Designing a minibinder against integration host factor subunit beta

The target is integration host factor subunit beta from an Acidobacteriota bacterium.

Target sequence: MVKADIIKKITDQTGLNRKVANDAITSIMETMKKALIKKERIELRGFGVFEVKAKKLGVGRNPKTGDSVSIEPGSSIRFKPGKDLRSIS

Starting minibinder: SVNEHIDEFRRLLKKTGKKAEALADSLFDVSVATVYEFIPDEEEAEEIIEMLKKAKKAYLEKLLKEEENNQ

Backbone model:
């Protein structure tokens, strides 16, 4: 789903002005992208947490230096739902 | 911060009759789009999307409860 589809859904659902919806969604999306690029943890209050994790656990070092580092493609994203969901079961 | 932007969006939605549903749907949709941007493998992405579906449900329930308490 692309951003334009998200915005159309909001305007169809709520009648909110398209430019207003676009600006709000853009701000949220760009802030999330910037944080994840920096490998920062993102908490969406009440919704959940995005984290960036190394895909193969290990200390990253250049393998040409003789240290054992086989991991470089690097990172994946992990999401944990908020406490309310985890406490349901 | 992302939560400040979400709070602003929530305020904009207060002028509408479907604010809780729209907010929950929007956070889900933005999160899915973000997942696919950073995780090209469809199977890996789908595992995370299932967790996002659960988070959306819980988030909507929380928002509706908050609206009930405002009365």
């Amino acid at each position: 789903m692309v951003k334009a589809d998200i915005i159309k859904k909001i305007t169809d659902q709520t009648g909110l002005n398209r430019k207003v919806a676009n600006d709000a969604i853009t701000s949220i999306m760009e802030t999330m992208k910037k944080a994840l690029i920096k490998k920062e943890r993102i908490e969406l209050r009440g919704f959940g947490v995005f984290e960036v994790k190394a895909k193969k656990l290990g200390v990253g070092r250049n393998p040409k230096t003789g240290d054992s580092v086989s991991i470089e493609p690097g990172s994946s994203i992990r999401f944990k739902p908020g406490k309310d969901l985890r406490s349901i079961s | 911060s992302v939560n400040e932007h979400i709070d602003e969006f929530r305020r904009l939605l207060k002028k509408t009759g479907k604010k809780a549903e729209a907010l929950a749907d929007s956070l889900f949709d933005v999160s899915v789009a973000t997942v696919y941007e950073f995780i090209p493998d469809e199977e890996e992405a789908e595992e995370i999307i299932e967790m996002l579906k659960k988070a959306k449900k819980a988030y909507l329930e929380k928002l509706l409860k908050e609206e009930e308490n405002n009365q």

Every structure and binding effect described here was computed, and none was measured.

1. The first mutant, K62L/K65R, was made from the starting design, the initial template. In binder helix 3, K62 grazed target G46 and D84, while K65 had no lasting contact. The modelled interaction was essentially unchanged, and the template was kept. L62 packed against target L85 to no evident benefit, and R65 remained unengaged.

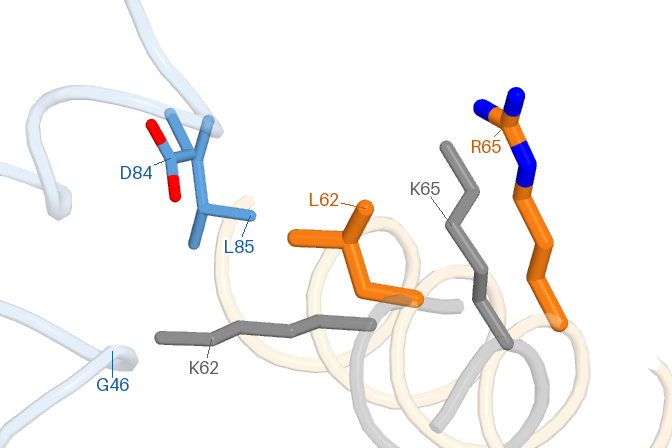
K62L/K65R is shown near target G46, D84 and L85, with old side chains gray, new ones orange and target residues blue. In every panel, a dashed line is a polar contact in that particular model; the text counts only contacts that most of the models share.

2. Next came E37S/F38L/M51K/A58I. In helix 2, E37 formed a salt bridge with target K33, and F38 lay against target K33, L36, I37 and I77. In helix 3, M51 touched target F79 and A58 touched target L85. This mutant came out ahead in the prediction and became the template. S37 gave up the salt bridge, L38 kept the hydrophobic partners, K51 reached target P81 as well as F79, and I58 rested on target D84. Lysine's long aliphatic stem may suit the ring surfaces of F79 and P81, but no mutation could be credited alone.

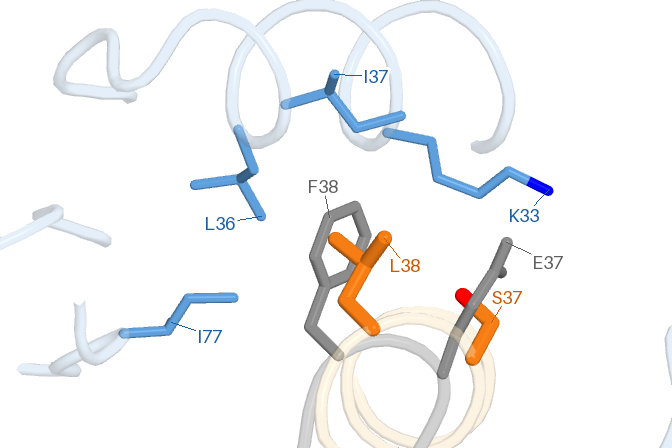
F38L and E37S are shown with target K33, L36, I37 and I77.

3. In V2G/A33G/L38I/L52I, V2 had been packed against target M32 and L44, and A33 had brushed target M1, I6 and M29. L38 had touched target L36, I37 and I77, and L52 target F47 and F79. The result was a large predicted loss. G2 only skimmed target T31, and I38 lost target I37 despite a new backbone hydrogen bond to target I71. I52 added target F50, but binder K51 left its partners. Glycines remove packing surface and destabilize helices, which may explain part of the loss.

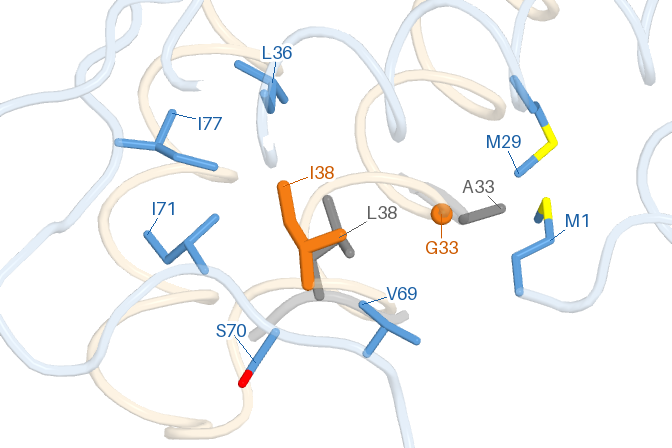
L38I and A33G are shown with target M1, M29, L36, I71, I77 and nearby residues.

4. F9M/F28W/I39M/Y59W altered F9 in helix 1, which nestled among target I10, A24, I25 and I28. F28 grazed target F47, the loop residue I39 touched target I77, and Y59 lay on target G46 and F47. The modelled interaction became much weaker. M9 retained only target I10, W28 made no stable contact, M39 added target S76, and W59 kept the tyrosine's partners. A flexible methionine probably filled the hydrophobic patch less well than a phenyl ring, though the other mutations may have contributed.

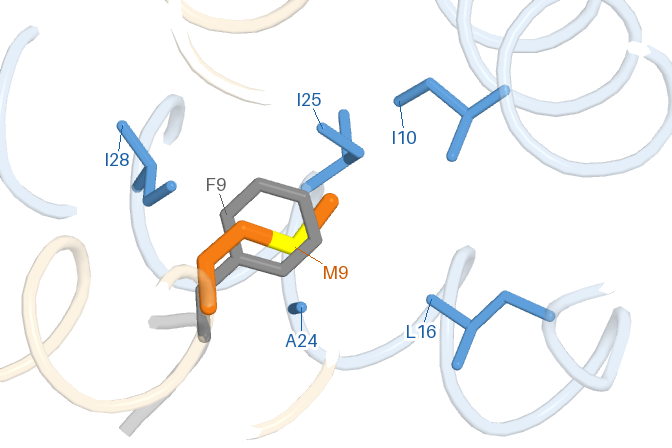
F9M is shown with target I10, L16, A24, I25 and I28.

5. K54V/K65I replaced helix 3 lysines that rested on target P81 and L85, respectively. The prediction showed neither gain nor loss, so the template stayed. V54 still packed on P81, while I65 hardly reached L85. Neither positive charge seemed essential here.

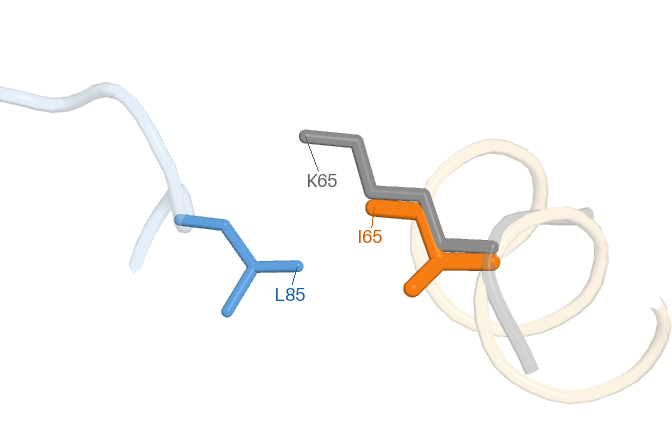
K65I is shown beside target L85.

6. For I6V/K62F, the starting point was I6 against target I28, with K62 hydrogen-bonded to the backbone of target G46 and K83 and packed on target L85. The mutant came out level with the template. V6 kept I28, and F62 moved onto target R45 and G46. New packing may have offset the lost hydrogen bonds and the loss of the salt bridge from binder D7 to target R45.

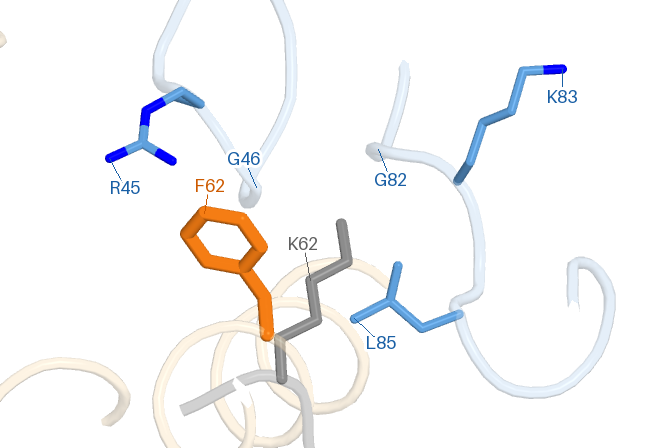
K62F is shown with target R45, G46, G82, K83 and L85.

7. N3D/F28Y involved N3, which packed on target R45 and hydrogen-bonded to the backbone of target E43 and R45, and F28, at the edge of target F47. Predicted binding held steady. D3 lost the bond to E43, consistent with aspartate lacking the amide donor, but stayed on R45, whose charge may have compensated. Y28 remained peripheral.

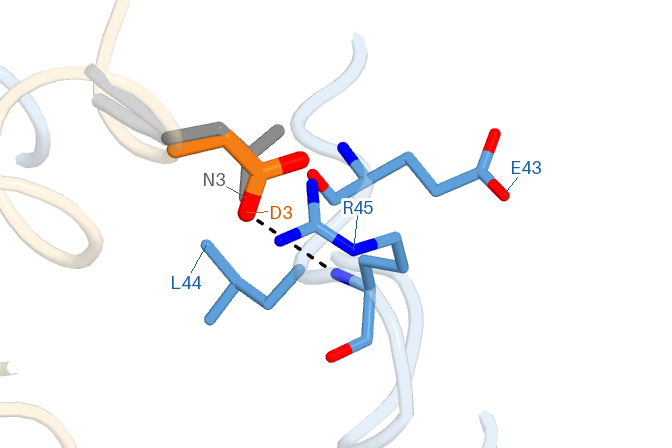
N3D is shown with target E43, L44 and R45.

8. L27I/K56S changed L27 in helix 2, which packed on target F47, and K56 in helix 3, which only brushed it. The modelled interaction was about as strong as before. I27 and S56 reproduced those contacts, suggesting that another aliphatic side chain of leucine's size could serve at position 27.

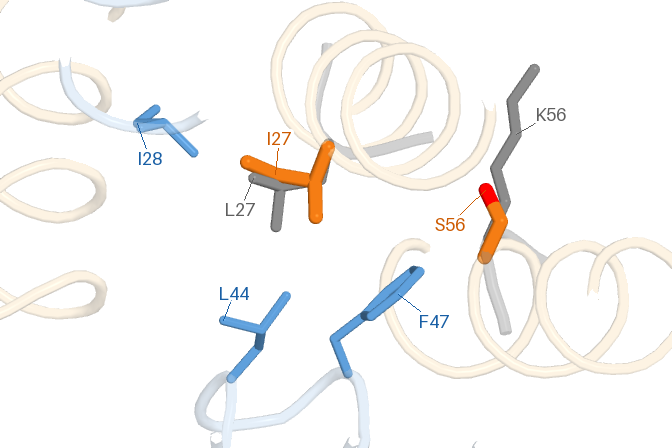
L27I/K56S is shown with target I28, L44 and F47.

9. With I48M/A55F, both sites lay in helix 3, I48 against target I77 and A55 against target F47, F79 and P81. This mutant fell behind in the prediction. M48 extended to target R78 and F79, while F55 gained target L85 but lost F47, as did binder L27. A bulky ring where alanine had fitted may have pushed the binder away from F47, although the effect of M48 was not separated.

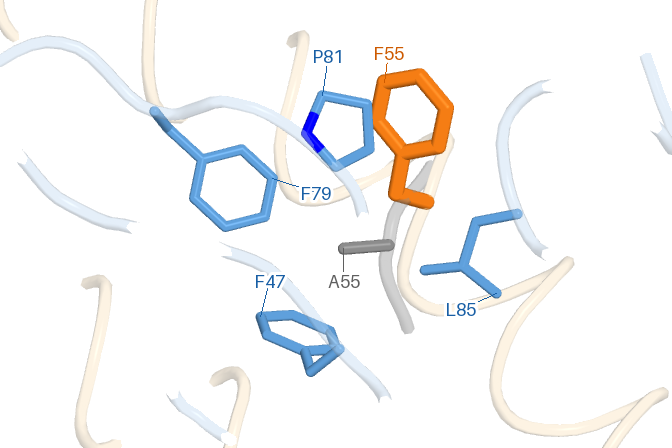
A55F is shown with target F47, F79, P81 and L85.

10. The next mutant was L12F/L27V/V30L/K51L. L12 had touched target L16 and V20, L27 target F47, V30 target I25 and M29, and K51 target F79 and P81. The modelled interaction got weaker. Every new residue kept its predecessor's partners, and L30 added target I28, so the contacts offered no clear explanation. Making position 51 more hydrophobic had brought no visible reward in this combination.

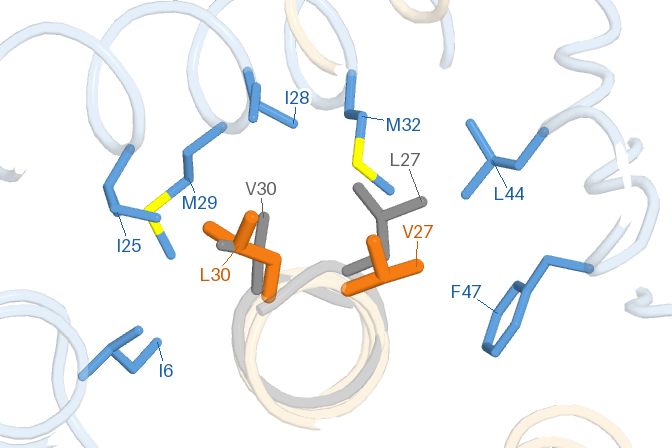
V30L and L27V are shown with target I6, I25, I28, M29, M32, L44 and F47.

11. L27F/D29E paired the leucine on target F47 with D29, which packed on target M1 and I6 and formed a salt bridge with target K9. A predicted loss followed. F27 added target L44, while binder V2 lost that contact. E29 kept the packing but not the salt bridge. The ring may have crowded its neighbors, or the longer acid may have been poorly placed for K9.

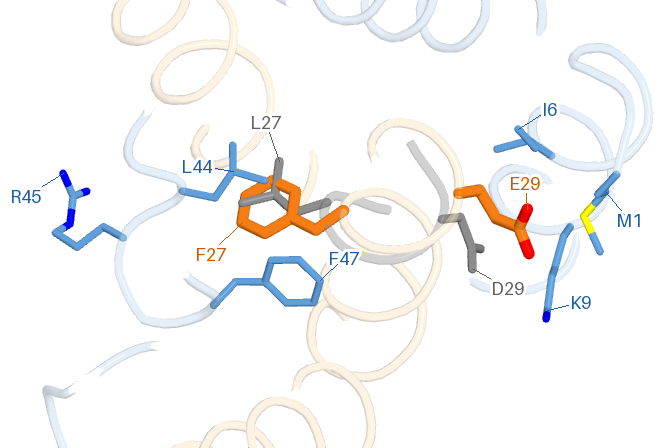
D29E and L27F are shown with target M1, I6, K9, L44, R45 and F47.

12. I6V/I58L/K62F/E68K revisited I6 on target I28 and K62 on target G46, K83 and L85. I58 had rested on target D84, and E68 had no lasting partner. The prediction hardly moved. V6 and F62 behaved as in mutant 6, L58 stayed on D84, and K68 remained free. The hydrogen bonds of binder K62 again looked replaceable.

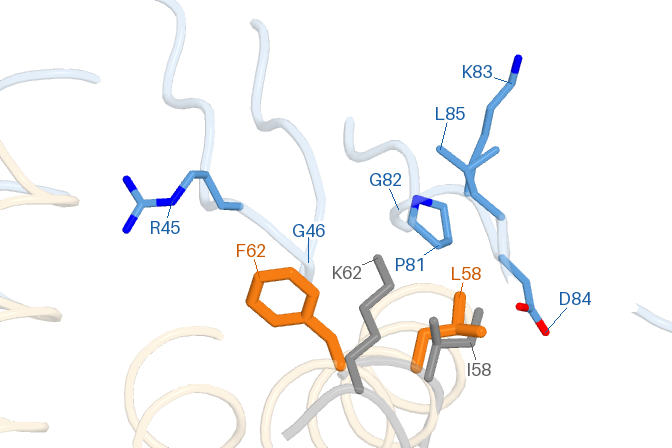
K62F and I58L are shown with target R45, G46 and the stretch from P81 to L85.

13. In L27E/Y59I, both original residues packed on target F47, and Y59 also covered target G46. The mutant finished far behind in the prediction. E27 and I59 kept those partners, but binder K51 lost target P81 and binder V2 lost target L44. A carboxylate against a phenyl ring probably paid a desolvation penalty, and isoleucine lacked tyrosine's flat face for lying over glycine. Either could have dominated.

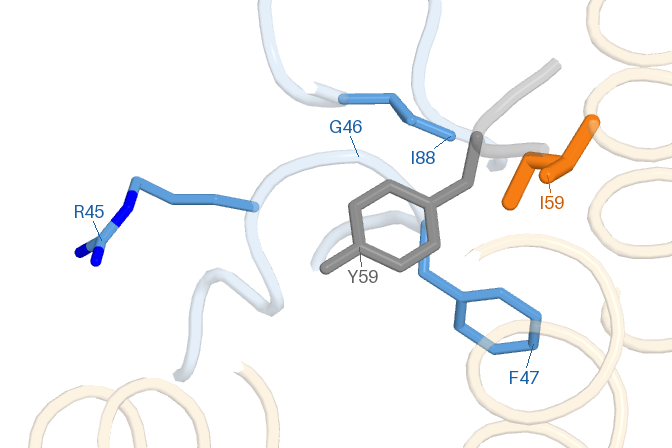
Y59I is shown with target R45, G46, F47 and I88.

14. F9M/S31L returned to F9, seated among target I10, A24, I25 and I28, and added S31, which touched target F50. Predicted binding weakened. M9 held only A24 and I28. L31 spread over target M32, L44, F47 and F50, while binder D25 lost its contacts with target K9 and Q13. Both mutants carrying F9M had now fallen behind with reduced packing there, pointing to a need for the ring, though neither isolated it.

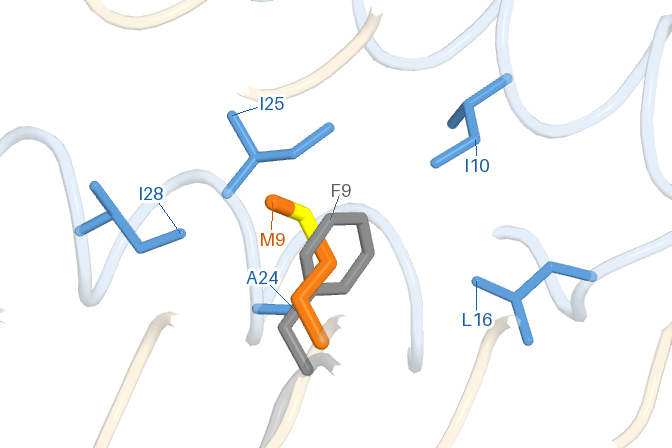
F9M is shown with target I10, L16, A24, I25 and I28.

15. L12F/F28W/K51R/E61Y changed L12 on target L16 and V20, F28 at the edge of target F47, K51 on target F79 and P81, and E61, which sat near the like charge of target D84. There was no appreciable predicted change. F12 and W28 kept the same contacts, R51 added a hydrogen bond to the backbone of F79, and Y61 packed on target R86. This tolerance made L12F and F28W less likely causes of the earlier losses.

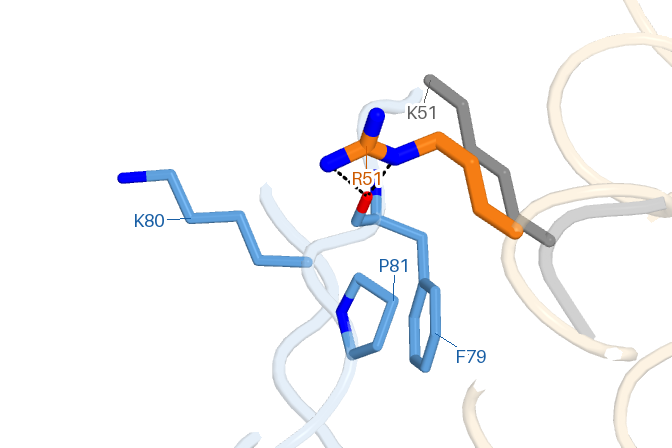
K51R is shown with target F79, K80 and P81.

16. A22T/L38F combined a mutation at A22, which skimmed target Q13 and T14, with a reversion at L38, which lay on target L36, I37 and I77. The two designs ran even in the prediction. F38 regained target K33. T22 packed on target I10 and T14 and hydrogen-bonded to target Q13, while binder D25 lost its own bond to Q13, so one contact may simply have replaced another.

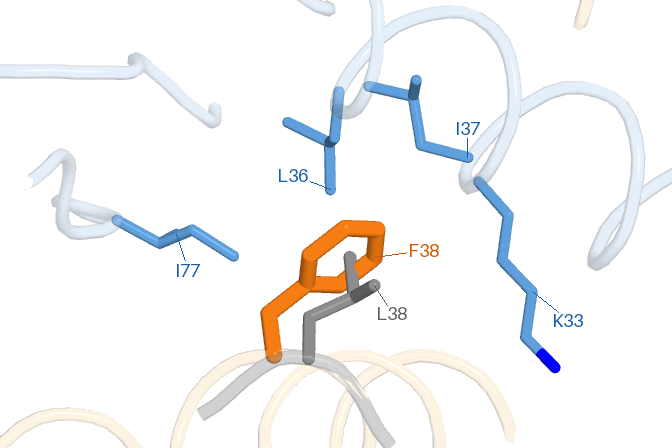
L38F is shown with target K33, L36, I37 and I77.

17. T16S/L38F put the same reversion alongside a mutation of T16, a loop residue touching target T14. The modelled interaction stayed much the same. S16 kept T14, and F38 again added target K33. Leucine and phenylalanine thus appeared interchangeable at position 38, suggesting that the gain in mutant 2 came from its other mutations.

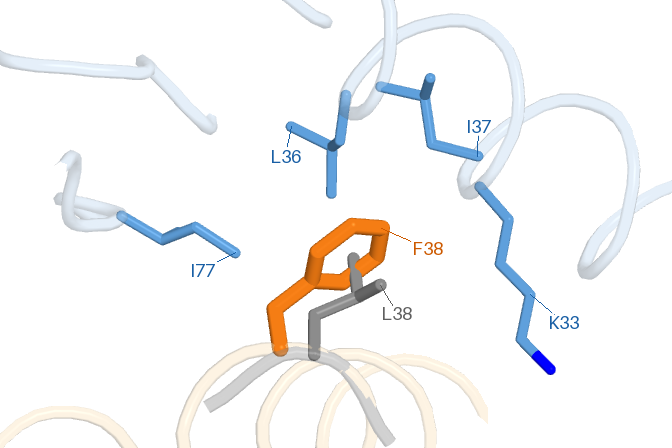
L38F is shown with target K33, L36, I37 and I77.

18. E8R/G17P altered E8 in helix 1 and G17 in the following loop, neither of which had a lasting target contact. The modelled interaction got stronger, and this mutant became the template. R8 and P17 also stayed clear of the target, and although binder V30 gained target I6, that had happened in neutral mutants too. The contacts did not explain the gain. Proline may have stiffened the loop, or arginine may have improved the binder's own charge pairing.

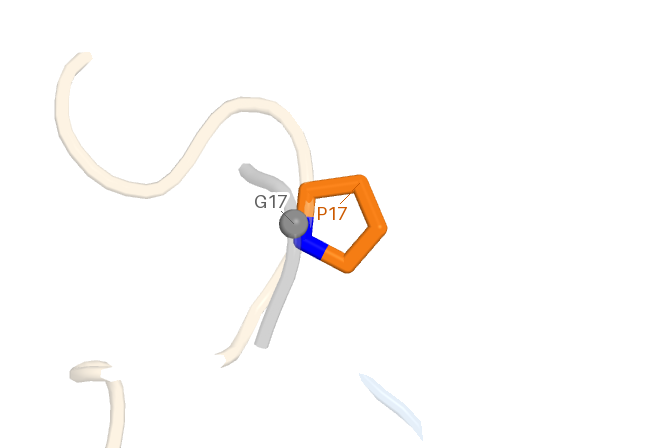
G17P is shown, with no target residue near enough to be drawn.

19. L13Y/P40K/A55K/K65L was built on that new template. L13 had packed on target T14 and L16, P40 had been free, A55 had faced target F47, F79 and P81, and K65 had grazed target L85. The predicted loss was large. Y13 lost L16, K40 reached target D67, and L65 made no stable contact. Binder K55 added target L85, but its neighbor K54 lost target P81. As with A55F, a larger residue in this hydrophobic site may have fitted badly, here with a charge to bury as well.

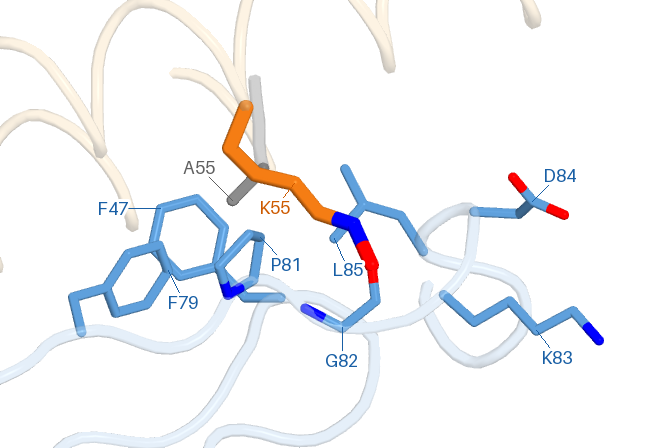
A55K is shown with target F47, F79 and the stretch from P81 to L85.

The best design overall was mutant 18, which carried E8R/G17P/E37S/F38L/M51K/A58I relative to the start and came out ahead of it, with a confidently predicted interface.

Final sequence: SVNEHIDRFRRLLKKTPKKAEALADSLFDVSVATVYSLIPDEEEAEEIIEKLKKAKKIYLEKLLKEEENNQ

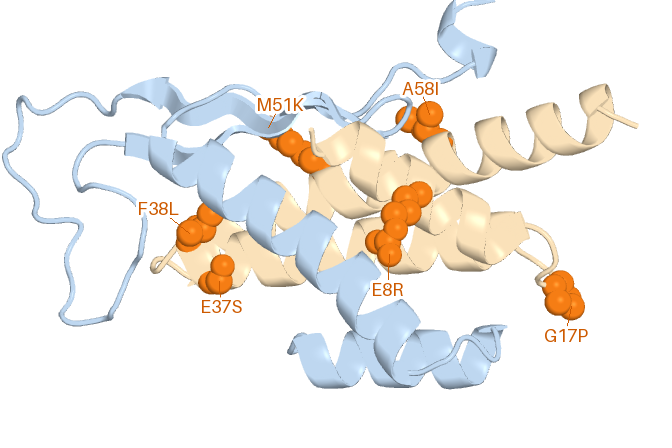
The final complex is shown with the target pale blue, the binder pale orange and the side chains that differ from the start as orange spheres.

For this target, the predictions favored closely fitted hydrophobic packing, though every preference was inferred from combined mutations. On the target's helices, they favored binder F9 against I10, A24, I25 and I28. Around target F47, they favored leucine or isoleucine at binder position 27, a small alanine at 55 and tyrosine at 59. Target L36, I37 and I77 accepted leucine or phenylalanine at binder position 38, while target F79 and P81 accepted lysine or arginine at 51.

The best design also kept polar contacts from binder N3 and D7 to target R45, and from binder D29 to target K9. Binder positions 28, 62 and 65 were comparatively permissive, and the favored R8 and P17 lay outside the interface. The predictions argued against glycines in the contacting helices, methionine at binder position 9, bulk at 55, and charge facing target F47. Extra contacts alone were no reliable guide to stronger predicted binding.